# Fitting an antibody to a bacterial ferredoxin domain

The surface this antibody covers centres on a short helix, where glutamates lie beside exposed hydrophobic side chains. A loop leads into the helix, a proline-bearing loop leads out, and a second helix adds methionine and leucine nearby. The patch belongs to a bacterial 4Fe-4S ferredoxin iron-sulfur binding domain protein, and the binder is an antibody Fv.

Target: MEEKVLVVKKGLCKGCEICVEFCPKDILDMKDGKVNVKNISACIQCNMCGKLCPDYAIGIRRNG

Starting design: VH: QVQLVQSGAEVKKPGASVKVSCKAFGYTDTSKLLHWVRQAPGQGLEWVGWINLKSGNTRYAQKFQGRVTMTRDTSISTAYMELSRLRSDDTAVYYCARRTRDRRIRGFVYWGQGTMVTVSS VL: DIQMTQSPSSVSASVGDRVTIACQASQSVDDNLNWYQQRPGKAPQLLIYKASSLQSGVPSRFSGSGSGTDFTLTINSLQPEDFATYYCQQSYGLVSTFGGGTKLEIK

A model of the two together, with the target as the first chain:
């Protein structure tokens, strides 16, 4: 089974908070104006955050 | 701690457009999303869409795609919803609504007073 | 889109009664289910969020339960001010949807 991981590129994040608003497991918050992952183990890899982020700052990626 | 005040009632003919405003007063430490919800007379609540007040990004319910445009002017803390090609079944009260910053609370805590839009010939 | 079905569409009850309103989602929304009260001529007010959590300032006679697809709002010891219409709302997906509403009439 191909592994998928949540990737955060804070340098691209412009702080719109949309991914935080819609995470179904509430694992994201804001830290220093950028998206922050507060509980990675609860991630269900739905990619809601990746679908919504206009800046490509967060999303589910295949790790090989 | 935030108050949402909407523009006044509107009467329109079929085929026209309407633009409803929603201005925020007070502390604005709330969700960046502003939602619009409508309610036809004697009917239930219907979600129209949201706008991200920081980025300007929007999402609309499918039935409104192509007819609704949501915008904002951050300099005056005001959001707008414009609905075009109006028809009689667009007659409704239009509300703006927002969440708090508390991520546990996904419901809308802050509501505008509503704007009645009447579409009649 | 996720469809929300409320039942009953209306209910008539007396002060002091226990009233139960049901809400069913077309697919799982986990616990992302909210309940609102709307008095005639007023904007809706949030009662319950996350299926069972009481919003600040809401009397304890209101309670919510359920998860997945089946949810219930219960009003214990109905009061005259509880005459209103009640709506459920899923907040799981990108597109939010409301139930059709339940009108509570007090005899």

Every structure and binding outcome here is computed, and none is measured. Binder residues carry H: for the heavy chain or L: for the light chain, while target residues have no prefix. Numbering is sequential along each chain. Each candidate is built on the running best, initially the starting design, and compared with it.

## 1. H:S31F/H:R106Y

H:Ser31 in CDR-H1 hydrogen-bonds to Glu21, and H:Arg106 in CDR-H3 to the backbone of Glu21 and Cys23. Is making both aromatic deleterious to binding?

Prediction: Yes, deleterious. The candidate cannot be placed reliably on the target. Lost hydrogen bonds or added bulk at either position could be responsible.

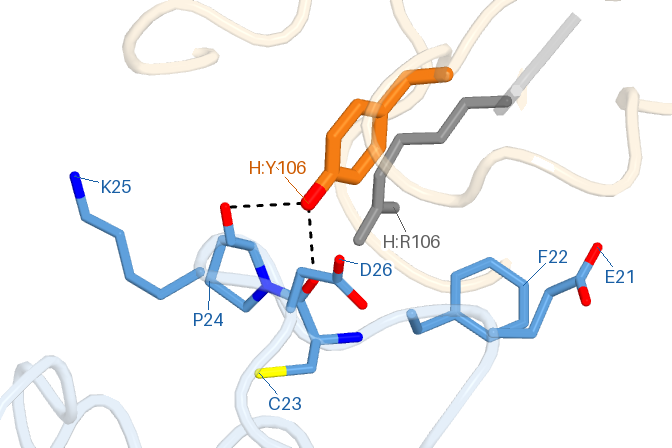
H:R106Y beside target residues Glu21 to Asp26, with the old side chain gray, the new one orange and the target's residues blue. Throughout, dashed lines are the polar contacts of just the one model drawn; a bond that most other predictions lack is treated as absent in the text.

## 2. H:R106W

Here only H:Arg106 changes, trading its backbone-binding guanidinium group for an indole ring. Which tag fits: better, worse or tie?

Prediction: Worse. Again no dependable binding geometry emerges. A rigid ring probably cannot reach the target backbone as a slender, flexible cation does.

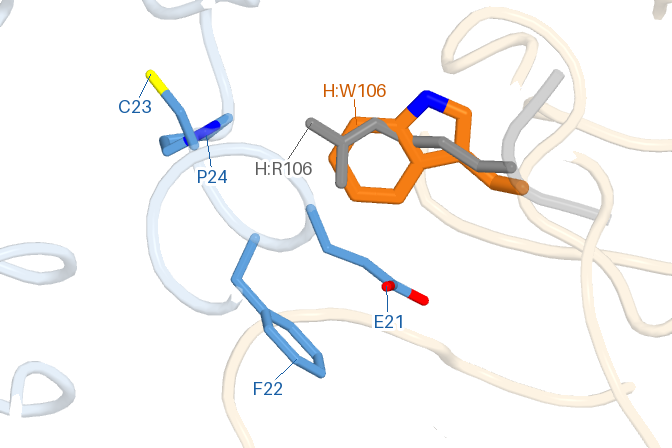
H:R106W beside Glu21, Phe22, Cys23 and Pro24.

## 3. H:R103N

H:Arg103 in CDR-H3 forms a salt bridge with Glu17 and rests against Val20. How does a shorter, neutral asparagine affect the thermodynamic favourability of binding?

Prediction: It is essentially unaffected, and the substitution is not kept. H:Asn103 hydrogen-bonds to Asp26 and the Leu28 backbone, while H:Asn57 gains contact with Ile18. These interactions may offset the lost salt bridge.

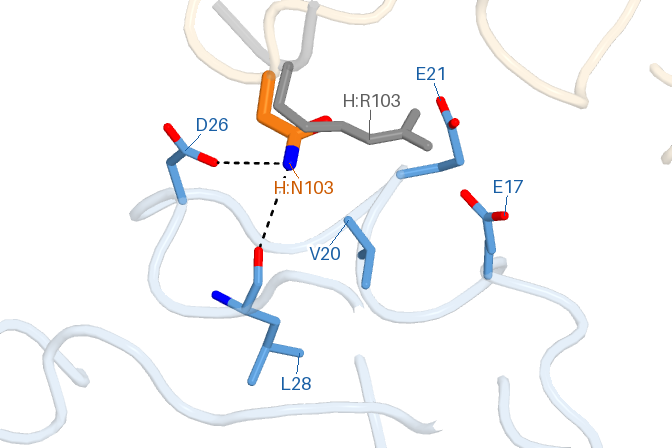
H:R103N among Glu17, Val20, Glu21, Asp26 and Leu28.

## 4. H:R106T/L:Y92I

H:Arg106 bonds to the backbone at the helix's end, and L:Tyr92 in CDR-L3 lies against nearby Pro24. Are smaller, branched side chains likely to reinforce the interaction?

Prediction: No, it is likely undermined. The modelled complex is too uncertain to read. Threonine may be too short to replace arginine, but its effect cannot be separated from losing the tyrosine ring.

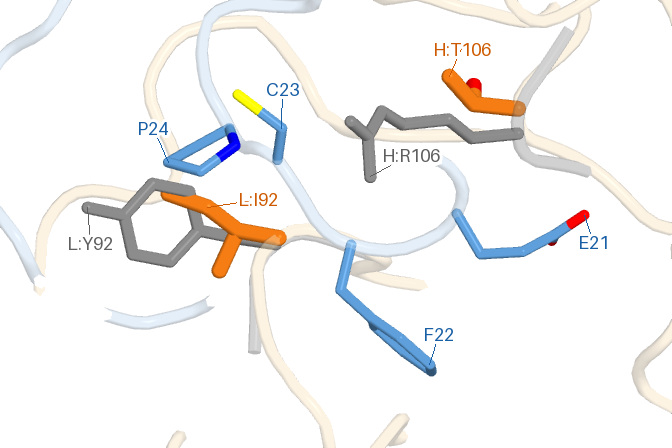
H:R106T/L:Y92I laid onto the earlier design's pose, beside Glu21 to Pro24.

## 5. L:L94D

L:Leu94 in CDR-L3 touches a hydrophobic cluster of Phe22, Met48 and Leu52. Is a charged aspartate here deleterious to binding?

Prediction: No, it is advantageous, and this candidate becomes the running best. L:Asp94 keeps Phe22 and Leu52 but loses Met48, while H:Asn57 meets Ile18. The contacts do not readily explain the gain, since a charge beside hydrophobic groups usually carries a cost.

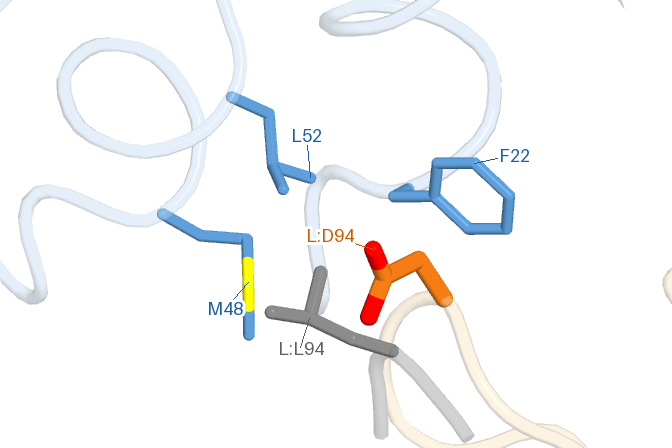
L:L94D facing Phe22, Met48 and Leu52.

## 6. H:R106K/L:D94M

Lysine replaces H:Arg106, which bonds to the Glu21 and Cys23 backbone, and methionine replaces L:Asp94 beside Phe22 and Leu52. Is this better, worse or a tie?

Prediction: Worse, so the running best stands. H:Lys106 keeps only the bond to Cys23, and L:Met94 touches only Leu52. Each position gives up a partner, and either loss could matter.

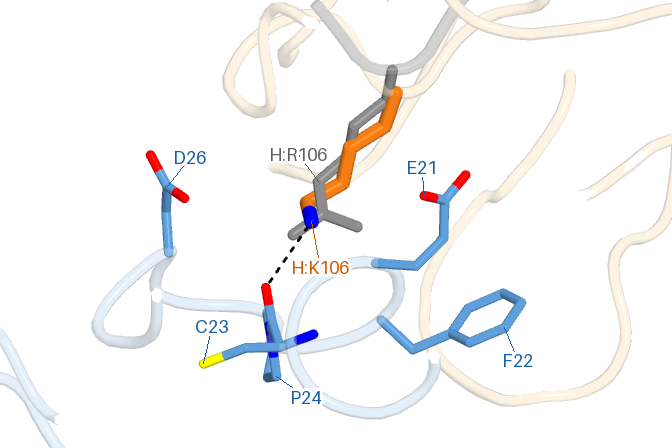
H:R106K near Glu21 to Pro24 and Asp26.

## 7. H:N52S/H:R106K

The same lysine substitution at the backbone-binding H:Arg106 now accompanies serine in place of H:Asn52, a CDR-H2 residue hydrogen-bonded to the Cys16 backbone. What happens to the favourability of binding?

Prediction: It goes up, and both substitutions join L:L94D in the running best. H:Ser52 only grazes Cys16, and H:Lys106 bonds to the Cys23 backbone. H:Lys54 gains contact with Cys16 and a salt bridge to Glu17, while H:Lys32 stops resting against Glu17. The smaller serine may let H:Lys54 approach, though this pair does not isolate either substitution.

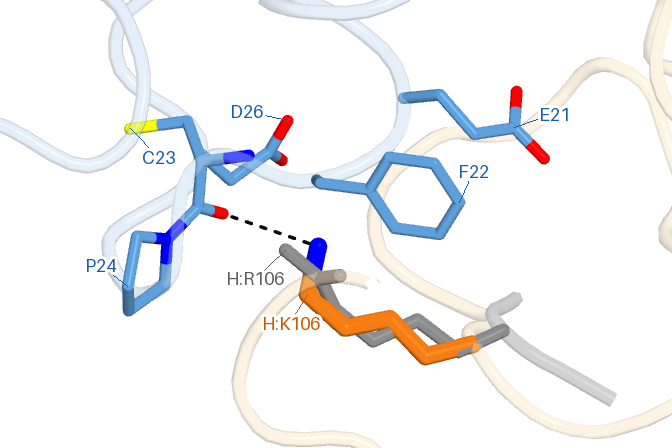
H:R106K with Glu21, Phe22, Cys23, Pro24 and Asp26.

## 8. H:R103G/L:Y92R

H:Arg103 now pairs with Glu17 and Glu21 and touches Val20, while L:Tyr92 covers Pro24 and Met48. Are glycine and arginine, respectively, likely to reinforce the interaction?

Prediction: No, it is likely undermined severely, and no trustworthy arrangement is found. Glycine removes a charged side chain and loosens the loop, while arginine brings charge to a nonpolar patch. Either could contribute.

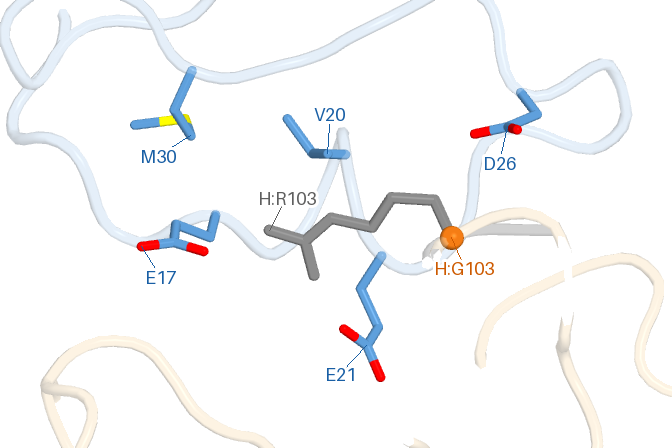
H:R103G laid onto the earlier design's pose, near Glu17, Val20, Glu21, Asp26 and Met30.

## 9. H:W50V

H:Trp50 in CDR-H2 spans Ile18 and Phe22 on the central helix. Is shrinking it to valine deleterious to binding?

Prediction: Yes, deleterious. H:Val50 reaches only Phe22. H:Leu33 shifts from Phe22 toward Glu17 and Ile18, and H:Lys54 loses its hold on Gly15 and Cys16. The broad indole seems both to cover the helix and to keep its neighbours in position.

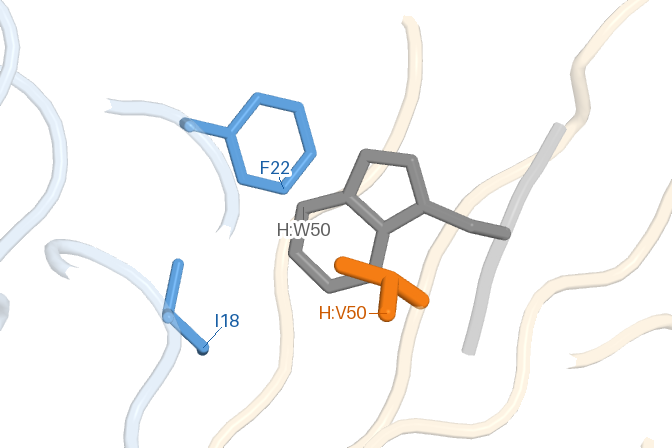
H:W50V opposite Ile18 and Phe22.

## 10. H:L33F

H:Leu33 in CDR-H1 sits against Glu21 and Phe22. Would you tag a phenylalanine here as better, worse or a tie?

Prediction: Better, and H:L33F enters the running best. H:Phe33 keeps those partners and extends to Glu17 and Ile18. H:Lys32 gains a salt bridge to Glu17, although H:Arg103 loses its bridge to Glu21 and H:Lys54 leaves Cys16. The larger, flat ring probably fills the space along the helix more completely.

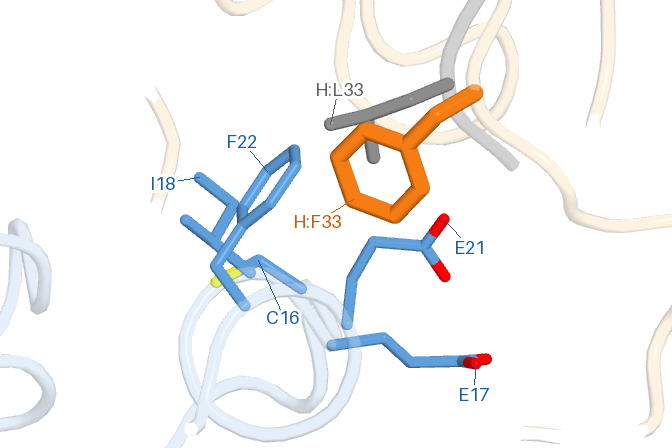
H:L33F with Cys16, Glu17, Ile18, Glu21 and Phe22.

## 11. H:H35I

H:His35 in CDR-H1 also touches Phe22. How does isoleucine here affect the thermodynamic favourability of binding?

Prediction: It stays about the same, and histidine is retained. H:Ile35 makes no lasting contact with the target. The histidine's contribution appears modest, perhaps because H:Phe33, H:Trp50 and L:Asp94 already surround Phe22.

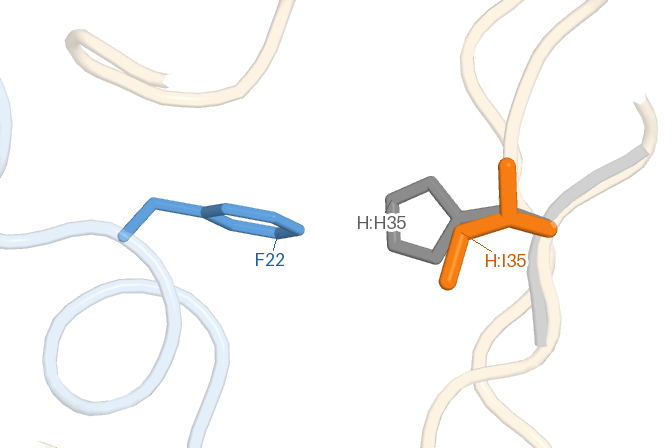
H:H35I near Phe22.

## 12. H:F33L/H:K106R

H:Phe33 lies across Glu17, Ile18, Glu21 and Phe22, while H:Lys106 bonds to the Cys23 backbone and leans on Pro24. Is restoring both starting residues likely to reinforce the interaction?

Prediction: No, it is likely undermined by a wide margin. H:Leu33 loses Glu17 and Ile18, and H:Arg106 regains the Glu21 backbone but gives up Pro24. Undoing candidate 10 plausibly explains part of the drop. Its size hints that lysine also suits this setting better than arginine, despite arginine's additional hydrogen bonding.

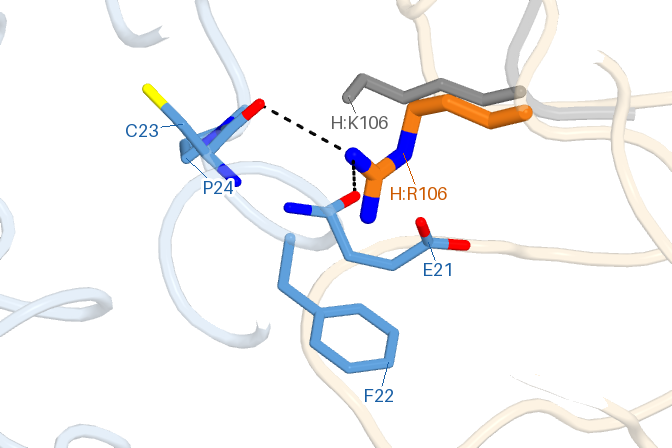
H:K106R beside Glu21 to Pro24.

## 13. H:R104Y/L:D30K

H:Arg104 in CDR-H3 only brushes Asp26, and L:Asp30 in CDR-L1 forms a salt bridge with Lys25. Is removing the first charge and reversing the second deleterious to binding?

Prediction: Yes, strongly so. The binder's placement becomes uncertain. Repulsion between L:Lys30 and Lys25 is a reasonable suspect, though losing a cation near Asp26 may matter too.

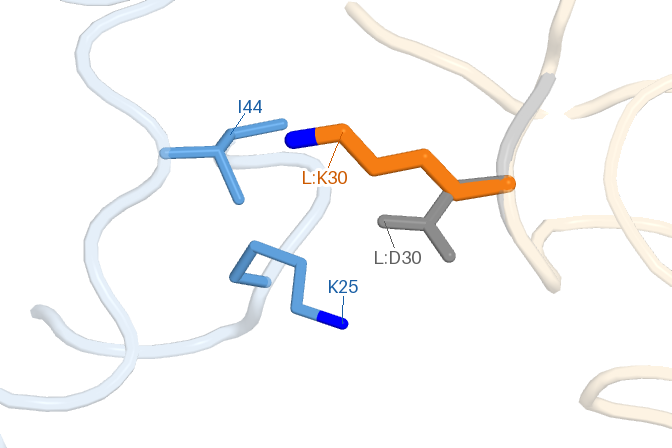
L:D30K laid onto the earlier design's pose, near Lys25 and Ile44.

## 14. L:D94M

L:Asp94, next to Phe22 and Leu52, becomes methionine with no accompanying change. Is the result better, worse or a tie?

Prediction: Worse. L:Met94 retains Leu52 but loses Phe22, as in candidate 6, which suggests that methionine contributes to that decline as well. Since aspartate outranks leucine too, hydrophobic neighbours alone seem a poor guide to this position.

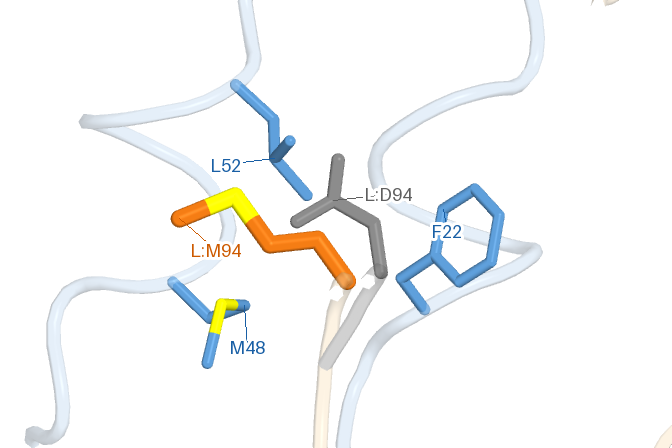
L:D94M facing Phe22, Met48 and Leu52.

## 15. H:N57D/L:Y92F

H:Asn57 in CDR-H2 contacts Ile18, and L:Tyr92 rests on Pro24 and Met48. How does the favourability of binding respond when the first turns acidic and the second loses its hydroxyl?

Prediction: It is effectively unchanged, and neither substitution is carried forward. H:Asp57 still meets Ile18, while H:Phe92 keeps the tyrosine's partners and adds Ile44. Both largely preserve shape, which may be what these contacts depend on.

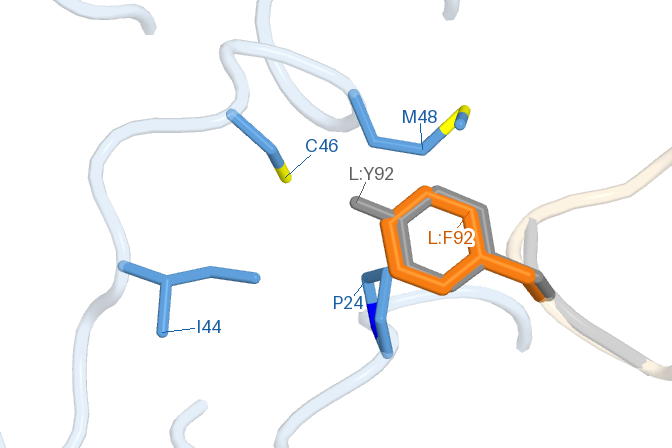
L:Y92F among Pro24, Ile44, Cys46 and Met48.

## 16. H:S31H/H:F33R

H:Ser31 hydrogen-bonds to Glu21, and H:Phe33 covers the adjoining helix face. Are histidine and arginine, respectively, likely to reinforce the interaction?

Prediction: No, it is likely undermined greatly, leaving no reliable model of the complex. Despite the nearby glutamates, arginine may fit poorly against Ile18 and Phe22, and histidine may crowd the serine's site. Their separate effects are unknown.

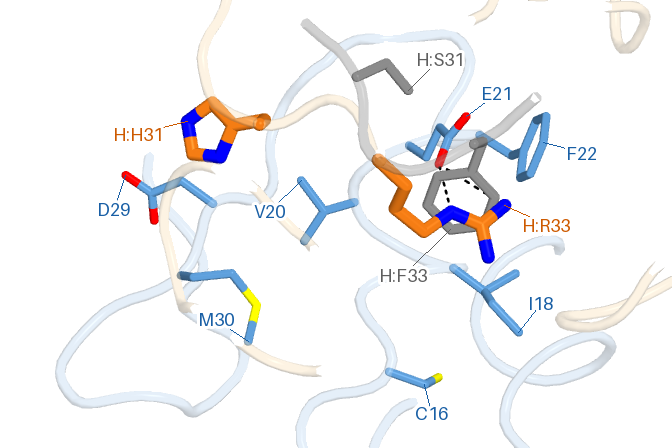
H:S31H/H:F33R with target residues including Cys16, Ile18, Val20, Glu21 and Phe22.

## What this target wants from a binder

The best design overall is candidate 10, carrying H:L33F/H:N52S/H:R106K/L:L94D. It is predicted to bind far better than the starting design, and its interface is modelled with confidence.

Final design: VH: QVQLVQSGAEVKKPGASVKVSCKAFGYTDTSKFLHWVRQAPGQGLEWVGWISLKSGNTRYAQKFQGRVTMTRDTSISTAYMELSRLRSDDTAVYYCARRTRDRRIKGFVYWGQGTMVTVSS VL: DIQMTQSPSSVSASVGDRVTIACQASQSVDDNLNWYQQRPGKAPQLLIYKASSLQSGVPSRFSGSGSGTDFTLTINSLQPEDFATYYCQQSYGDVSTFGGGTKLEIK

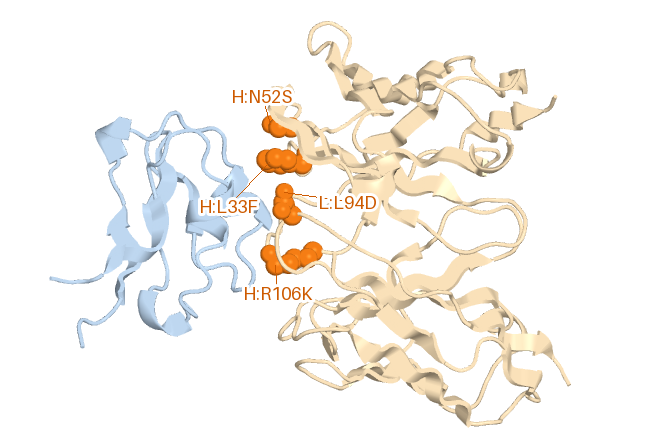
The whole final complex, with the target pale blue, the binder pale orange and the side chains that differ from the start as orange spheres.

The predictions favour an aromatic core, with H:Phe33 and H:Trp50 covering Ile18 and Phe22. Smaller aliphatic residues do worse at both positions. Another ring, L:Tyr92, covers Pro24 and Met48, where phenylalanine also appears acceptable.

Around that core, the favoured design matches the target's charges. H:Lys32, H:Lys54 and H:Arg103 pair with Glu17, H:Arg99 with Glu21, and L:Asp30 with Lys25, while the small H:Ser31 hydrogen-bonds to Glu21. A long, flexible cation suits the backbone at Cys23, preferably H:Lys106 in combination with H:Ser52. Beside Phe22 and Leu52, L:Asp94 is preferred to leucine or methionine. There is some latitude at H:His35, which tolerates isoleucine, and at H:Arg103, which tolerates asparagine in the starting design.

The predictions argue against a bulky ring in place of H:Lys106. On the weaker evidence of paired substitutions, they also discourage enlarging H:Ser31, reducing H:Arg103 to glycine, putting arginine in place of H:Phe33 or L:Tyr92, and setting a positive charge opposite Lys25.